A protein surface that combines helices, strands and loops poses a mixed chemical problem: a binder must cover its nonpolar side chains while finding partners for the charges and hydrogen-bonding groups beside them. The surface considered here belongs to a Uma2 family endonuclease from Azospirillum, and its partner is a minibinder of 93 residues. Every structure and every change in binding described below is computed, and none is measured in the laboratory.

The target sequence is: MSDPARKLEPITLEEFDSMDFGDRRAELIDGEVVVAQAFPSARHGQVAASLVVALFQAIRAAEADCRVETGTGIDIRLEADFRLGPDVMVRCGDGDGDPVLVVEVLSPSNSASEMLRKLRAYQAVESITDILFLEQDEHYAQHWSRRPGEPWGAPVYLIGPDAMVRIARFGAEIGLADIYRQALRDR

The starting binder sequence is: SEEVERRVRAGLEALIARGVIPPEAVELLEDGEMELLYAFLMYVELESSDDEVIEDIADIERAMRRGGLLKPPAELDPSDFAEEFAELAERVR

Here is the predicted structure of the unmutated complex.
């Protein structure tokens, strides 16, 4: 059953800022407010944490001017507005830097259409060169990448613990076995 | 397994009945071309603006991964098959 109020007028970032979600986190996705119903699962957190460590180490090894972040948001203005909270983000460059890599760790309850809207929004950010989707419950990555300023091509999908995520921006080569070491340790 | 293949086939048949994908997609499943089928489904998913289609395809993709139908490869780049996928997609009535 659709909510007619949601179809009448998209929520703007300014309107979103005036809303109170209590202790819950919320995102603005294509003008629609989406409120988190629960904390992420342990597996979700373990995948994200393992990736943060791997990215931090790769960035340090490359001596890249980049920072790994969790729990931070990105605002995107298209025909409708977005405020997204990717599970992991890497910013590079002067000051706080610009987003370069965004990561979403998916649970079985995530809507594929919602994730596709997030993908399209992330793709519209000029500084982003890498978008990574990870499943929490299996060795799987979908990796979108491009050279800076170039159009987005097709993704590469990576299946199984021996597959490698390769992020050219800071020379990272990260095995899915490492990303999932904690979350899928018996698999 | 045979159970997972049955579920995947049912999903493909439902999409065929809705005119989303051509019947030839079932031939890929029957011929064991699982990686090509998966990449084709991803191609169709990315081109779609219909939320129900997107969700249904994603469910099939997930079943294929979790059901062990895809060999554990390092990488597959769907752009290597873009012409074949465009031609296949055009067969929809």
């Amino acid at each position: 059953m659709s909510d007619p109020a949601r179809k009448l007028e998209p929520i703007t970032l300014e309107e979103f800022d005036s809303m109170d979600f209590g202790d819950r986190r919320a995102e603005l996705i294509d003008g629609e407010v989406v409120v988190a119903q629960a904390f992420p699962s342990a597996r979700h957190g373990q995948v994200a944490a393992s990736l943060v460590v791997a990215l931090f180490q790769a960035i340090r090894a490359a001596e890249a001017d980049c920072r790994v972040e969790t729990g931070t948001g990105i605002d995107i203005r298209l025909e409708a507005d977005f405020r997204l909270g990717p599970d992991v983000m890497v910013r590079c460059g002067d000051g706080d830097g610009d987003p370069v890599l965004v990561v979403e760790v998916l649970s079985p309850s995530n809507s594929a259409s919602e994730m596709l809207r997030k993908l399209r929004a992330y793709q519209a950010v000029e500084s982003i060169t890498d978008i990574l989707f990870l499943e929490q419950d299996e060795h799987y990555a979908q990796h979108w990448s491009r050279r800076p300023g170039e159009p987005w091509g097709a993704p590469v999908y990576l299946i199984g613990p021996d597959a490698m995520v390769r992020i050219a921006r800071f020379g990272a080569e990260i095995g899915l076995a490492d990303i999932y070491r904690q979350a899928l340790r018996d698999r | 397994s045979e159970e997972v293949e049955r579920r995947v086939r049912a999903g493909l048949e439902a999409l065929i009945a809705r005119g989303v994908i051509p019947p030839e997609a079932v031939e890929l499943l029957e011929d064991g071309e699982m990686e090509l089928l998966y990449a084709f489904l991803m191609y169709v998913e990315l081109e779609s603006s219909d939320d129900e289609v997107i969700e249904d395809i994603a469910d099939i993709e997930r079943a294929m991964r979790r059901g062990g139908l895809l060999k554990p490869p390092a990488e597959l780049d769907p752009s290597d098959f873009a012409e074949e996928f465009a031609e296949l997609a055009e067969r929809v009535r």

In the starting model, the binder's third helix lies against target residues that include Y140, W144 and Y157. Its fourth helix reaches from the target's S111 and S113 to the acidic E135 and E138, and a short binder strand runs beside the target's Y157. Throughout, residues numbered above 100 belong to the target, and all replacements are in the binder. Each trial is compared with the parent sequence, meaning the best design so far.

Trial 1 makes the replacement E55L in the fourth helix. The glutamate rests against target S111 and A112, and hydrogen bonds to S111, S113 and the backbone of A112 and S113. In the E55L variant, predicted recognition of the target is far poorer, and the parent sequence is kept. The variant has no reliable bound structure. A carboxylate can accept hydrogen bonds from hydroxyls and backbone amides, whereas leucine would probably cover these groups without satisfying them.

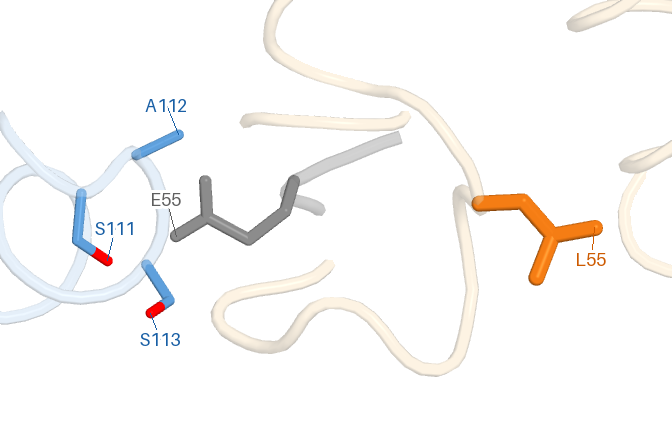
E55L is laid onto the parent's pose near target S111, A112 and S113, with the old side chain gray, the new one orange and target residues blue. Dashes in these pictures mark polar contacts in a single prediction; the discussion ignores those that don't recur across predictions.

Trial 2 introduces P73Y in the binder's strand, where proline only grazes target I159 and A163. The computed outcome for engagement of the target is a large loss, so proline stays. No convincing binding mode emerges, and proline's faint contacts do not explain why. One possibility is that the position has too little room for an aromatic ring.

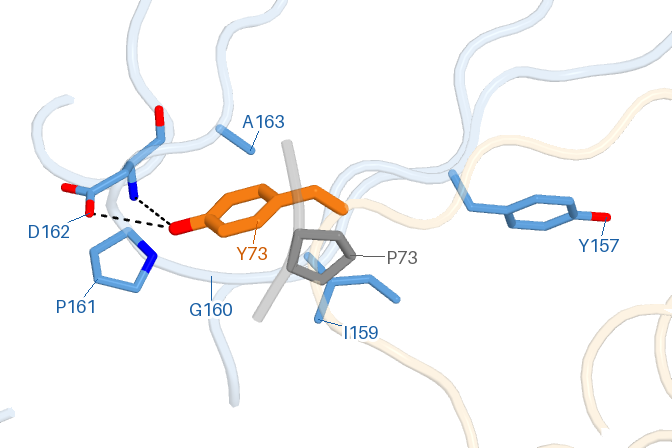
P73Y is shown with target Y157 and the stretch from I159 to A163.

Trial 3 combines L70I and E75M. L70, in a loop, brushes target I159, while E75, in the strand, lies against V156 and L158 and forms a salt bridge with R166. The prediction flags a possible large loss of affinity, and neither replacement is kept. The binder's placement becomes uncertain. Methionine could preserve nonpolar contact but cannot pair with arginine's charge, a plausible cause that this trial cannot separate from the altered branching at position 70.

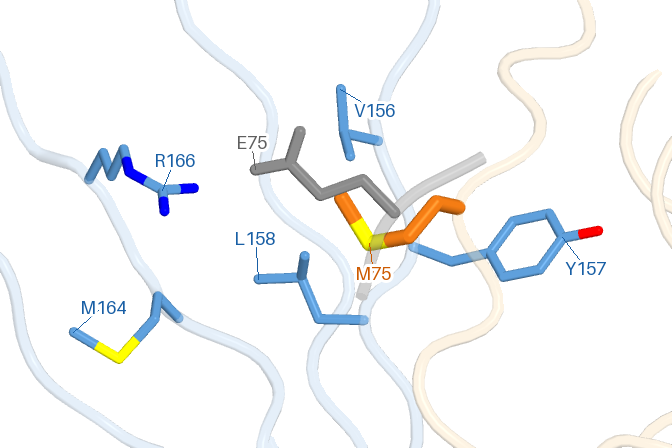
E75M is superimposed on the parent's pose beside target V156, L158 and R166.

Trial 4 tests L76P, also in the strand. The leucine leans on target Y157, and the two residues are hydrogen bonded through their backbones. When binding is modelled, the result is a large loss relative to the parent sequence, which stands. No dependable complex is obtained. Proline lacks an amide hydrogen and restricts backbone rotation, so it probably disrupts the pairing of the strands.

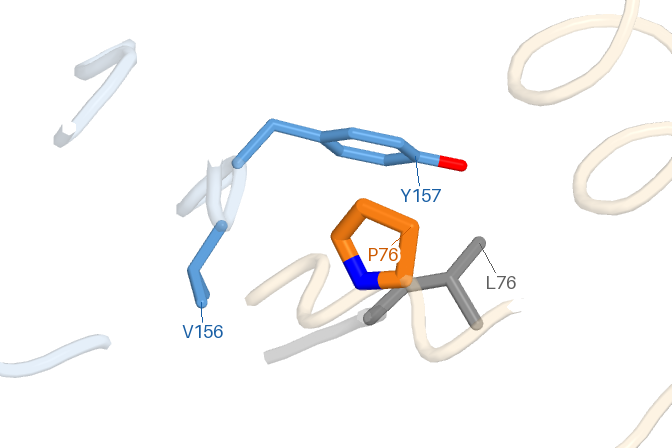
L76P is laid onto the parent's pose next to target V156 and Y157.

Trial 5 pairs I54K with L76W. I54, in the fourth helix, nestles against target A112, S113 and L116, and L76 meets Y157 through both side chain and backbone. In this variant, recognition is predicted to be much poorer, and both replacements are dropped. There is no trustworthy pose to inspect. Lysine may bury a charge in a largely nonpolar patch, tryptophan may crowd the strand, or both may contribute.

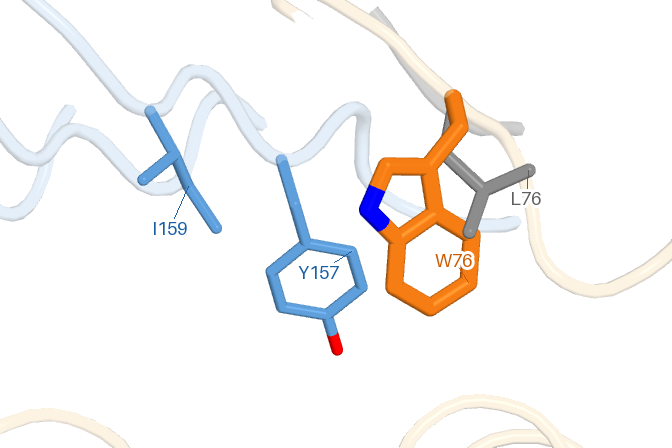
L76W is shown with target Y157 and I159.

Trial 6 changes two acids in the fourth helix, through D51T and E55H. D51 touches target S113 and forms a salt bridge with R117, and E55 hydrogen bonds to the segment from S111 to S113. The expected outcome for engagement is a severe loss, leaving the parent sequence in place. The variant cannot be positioned with confidence. Threonine gives up the charge that complements R117, and histidine is a poor mimic of a carboxylate, so either could be responsible.

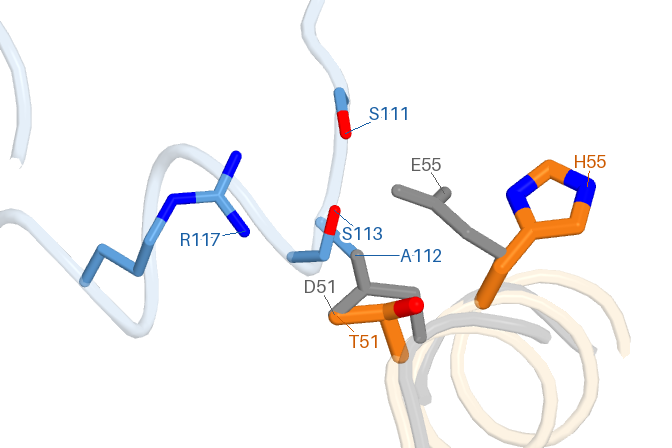
D51T and E55H are overlaid on the parent's pose with target S111, A112, S113 and R117.

Trial 7 makes R65T, farther along the same helix. The arginine forms salt bridges with target E135 and E138 and lies against E138 and Y140. The calculation signals a possible steep fall in affinity, so arginine is retained. No well-defined complex results. Threonine, being short and neutral, presumably can neither reach the aromatic ring nor balance the acids.

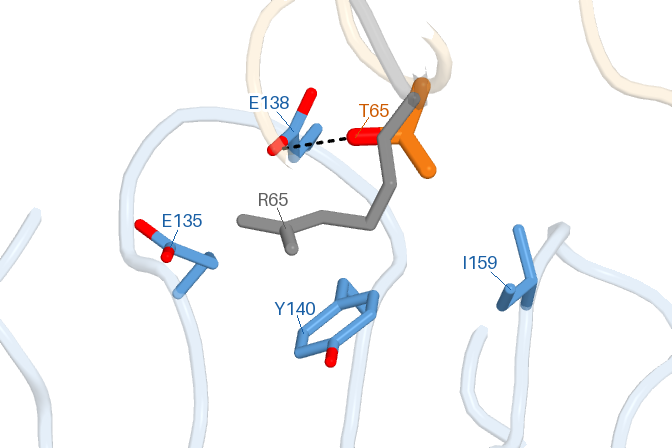
R65T is shown among target E135, E138, Y140 and I159.

Trial 8 turns to the third helix with Y38M. The tyrosine hydrogen bonds to target Y140 and rests on Y157. Modelled binding is about level with that of the parent sequence, which therefore continues unchanged. Methionine makes no persistent contact with the target, suggesting that the tyrosine's interactions are dispensable here. A hydrogen bond at an interface may add little when water can serve the same groups.

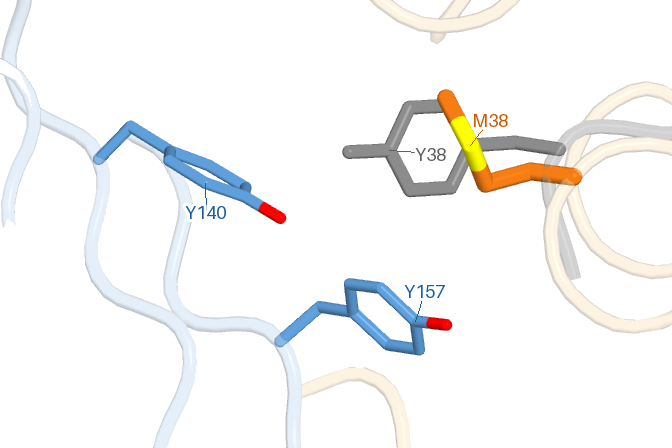
Y38M is shown beside target Y140 and Y157.

Trial 9 combines L70F and E75D. L70 lightly touches target I159, and E75 contacts V156 and L158 while pairing with R166. Predicted recognition is far poorer in this variant, and it is set aside. Its bound geometry is unresolved. Aspartate keeps the charge but is shorter by a methylene group, so reach may matter at position 75, although the bulk of F70 could also account for the result.

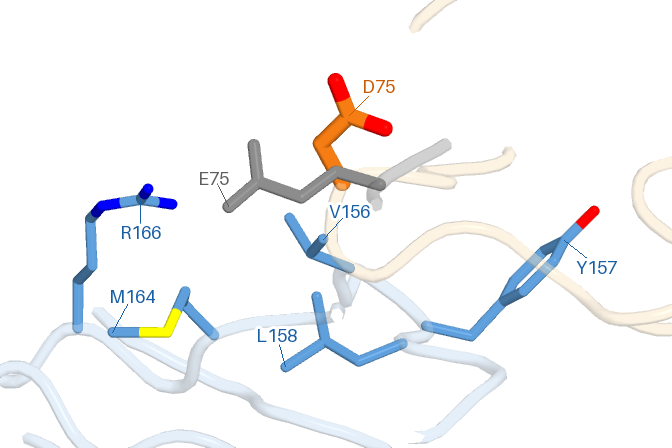
E75D is placed on the parent's pose near target V156, L158 and R166.

Trial 10 tests E55W, again replacing the glutamate that engages target S111, A112 and S113. The computed outcome for engagement is a large loss, and glutamate remains. No credible pose is found. Leucine, histidine and tryptophan differ widely in shape, yet all occur in poorly ranked variants. The simplest inference, resting chiefly on the single replacements, is that this site favors the carboxylate.

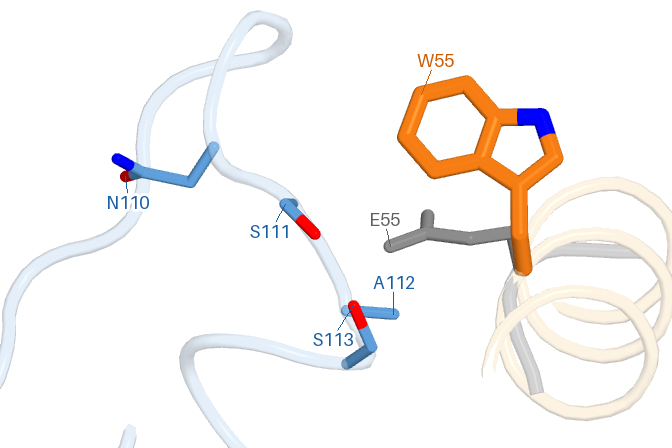
E55W is laid onto the parent's pose with target N110, S111, A112 and S113.

Trial 11 introduces A74L in the strand, where alanine makes only glancing contact with target Y157, L158, I159 and A163. The prediction flags a possible gain in affinity, and this variant becomes the parent sequence. L74 packs against I159 and forms a backbone hydrogen bond with it, so the larger nonpolar side chain probably helps seat the strand. Elsewhere, binder Y38 trades its hydrogen bond to Y140 for contact with I159, while binder E75 and L76 lose their packing against V156 and Y157, respectively.

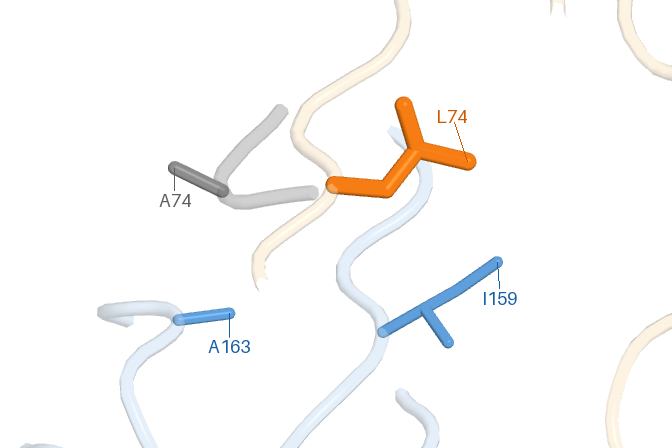
A74L is shown with target I159 and A163.

Trial 12 makes D51N and R66H in the fourth helix. In the current parent, D51 rests on target S113, and R66 forms salt bridges with D137 and E138. When binding is computed, the result falls far below the parent sequence, and neither replacement is adopted. N51 still touches S113, but H66 scarcely reaches E138, and binder P73 loses its packing against A163. Weaker charge complementarity is a likely reason, though both replacements remove a charge and their effects are not separated.

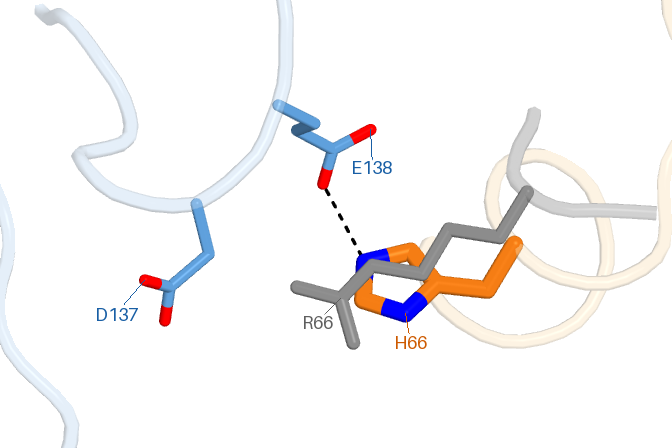
R66H is shown beside target D137 and E138.

Trial 13 examines E75M alone. The glutamate now lies against target L158, hydrogen bonds to the backbone of M164 and pairs with R166. In the E75M variant, modelled recognition is much poorer, so E75 is kept. The complex is too uncertain for new contacts to be assigned. This replacement needs no accompanying change at position 70 to do harm, probably because methionine cannot reproduce the carboxylate's polar interactions.

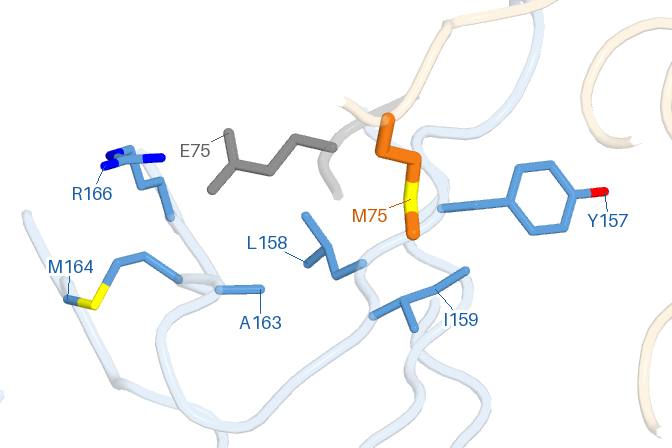
E75M is overlaid on the parent's pose near target L158, A163, M164 and R166.

Trial 14 combines E45Q and P73G. E45, in the third helix, has no lasting contact with the target, while P73 now sits against target D162 and A163. The predicted outcome for engagement is a large improvement, and both replacements enter the parent sequence. Q45 just grazes A112 and L116, and G73 forms a backbone hydrogen bond with I159. Binder Y38 regains its bond to Y140 as it leaves I159, L70 settles onto I159, and E75 gains contact with A163. Binder R62 loses a salt bridge to E135, and R65 its packing against E138. Glycine has the amide hydrogen and flexibility that proline lacks, without the bulk of the tyrosine tried earlier, which may allow closer strand pairing. A contribution from Q45 cannot be excluded.

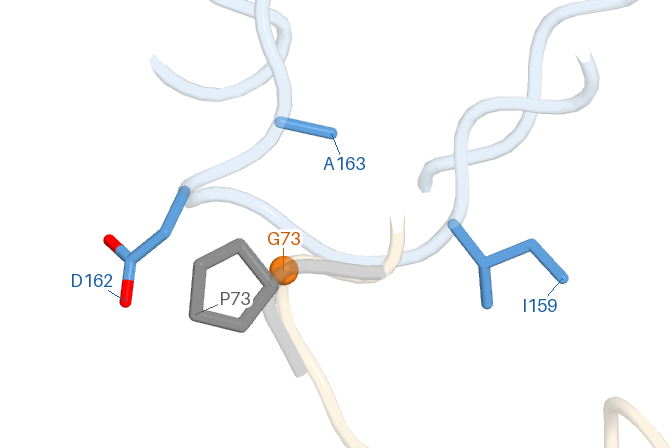
P73G is shown with target I159, D162 and A163.

Trial 15 tests R66N, replacing an arginine that here forms a salt bridge with target E138. The calculation suggests that affinity may be essentially unchanged, and the parent sequence is retained. N66 only skims E138, so the salt bridge appears expendable, perhaps because binder R65 already serves this acidic patch. The loss in trial 12 may therefore owe more to D51N or to histidine itself, although the parent differed there.

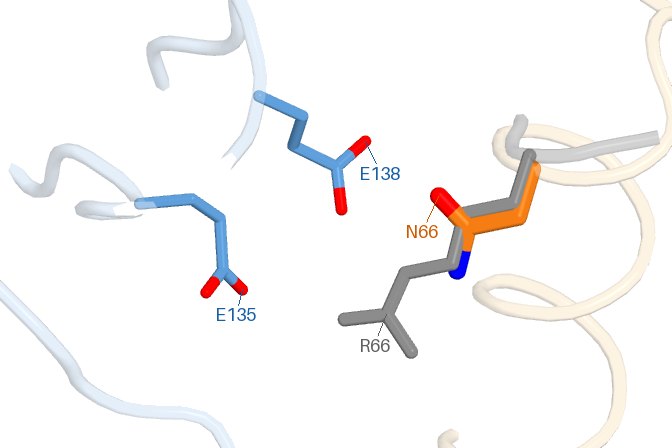
R66N is shown near target E135 and E138.

Trial 16 pairs E61A, in the fourth helix, with F85I, in the fifth. Neither original residue makes sustained contact with the target. Modelled binding shows a gain over the parent sequence, and both replacements are carried forward. The new residues also lack stable target contacts, and binder D77 loses its packing against V156, so the contacts do not explain the gain. An effect on the binder's own fold is conceivable, since alanine favors helices.

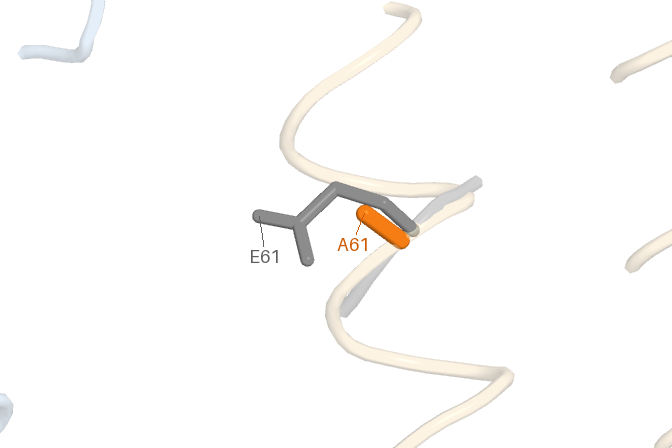
E61A is shown with no target residue near enough to be drawn.

Trial 17 makes L74F in the strand, where leucine packs against target I159 and hydrogen bonds to its backbone. In the L74F variant, predicted recognition is poorer, and leucine stays. Phenylalanine preserves both kinds of contact, so the cause is not evident from them. Because leucine also outranks alanine, a medium-sized aliphatic side chain may fit this space better than either a methyl group or a rigid ring.

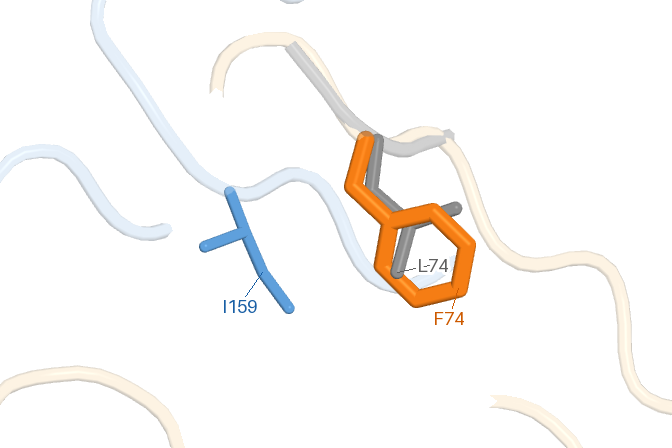
L74F is shown beside target I159.

The best design overall is that of trial 16, which carries E45Q, E61A, P73G, A74L and F85I. Its predicted binding is far better than that of the starting design, and its interface is modelled with confidence.

Its sequence is: SEEVERRVRAGLEALIARGVIPPEAVELLEDGEMELLYAFLMYVQLESSDDEVIEDIADIARAMRRGGLLKPGLELDPSDFAEEIAELAERVR

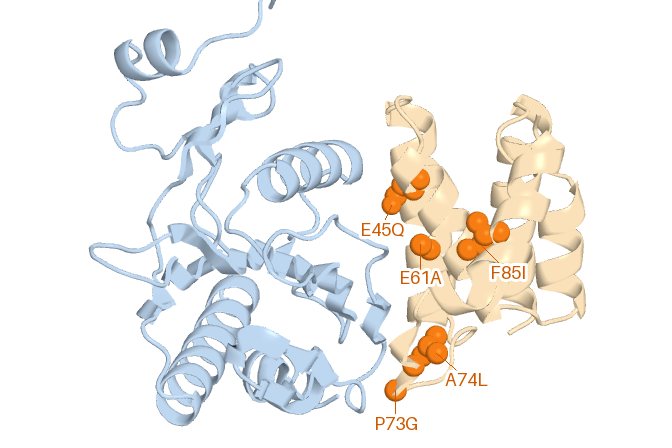
The whole final complex is shown with the target pale blue, the binder pale orange and the side chains that differ from the start as orange spheres.

For this target, the predictions favor a binder strand that pairs with the backbone of target Y157 and I159. Its preferred residues are glycine at 73 (tested only together with Q45), leucine at 74, glutamate at 75 to reach target R166, and leucine at 76. On the fourth helix, they favor a carboxylate at 55 for the target segment from S111 to S113, and arginine at 65 for target E135 and E138. Paired replacements give less direct support for an acid at 51, a nonpolar side chain at 54 and leucine at 70, whereas position 38 tolerates methionine and position 66 asparagine. The changes to avoid, by the same predictions, are aromatic bulk at 73 or 74, proline at 76, and uncharged side chains in place of E55, R65 or E75.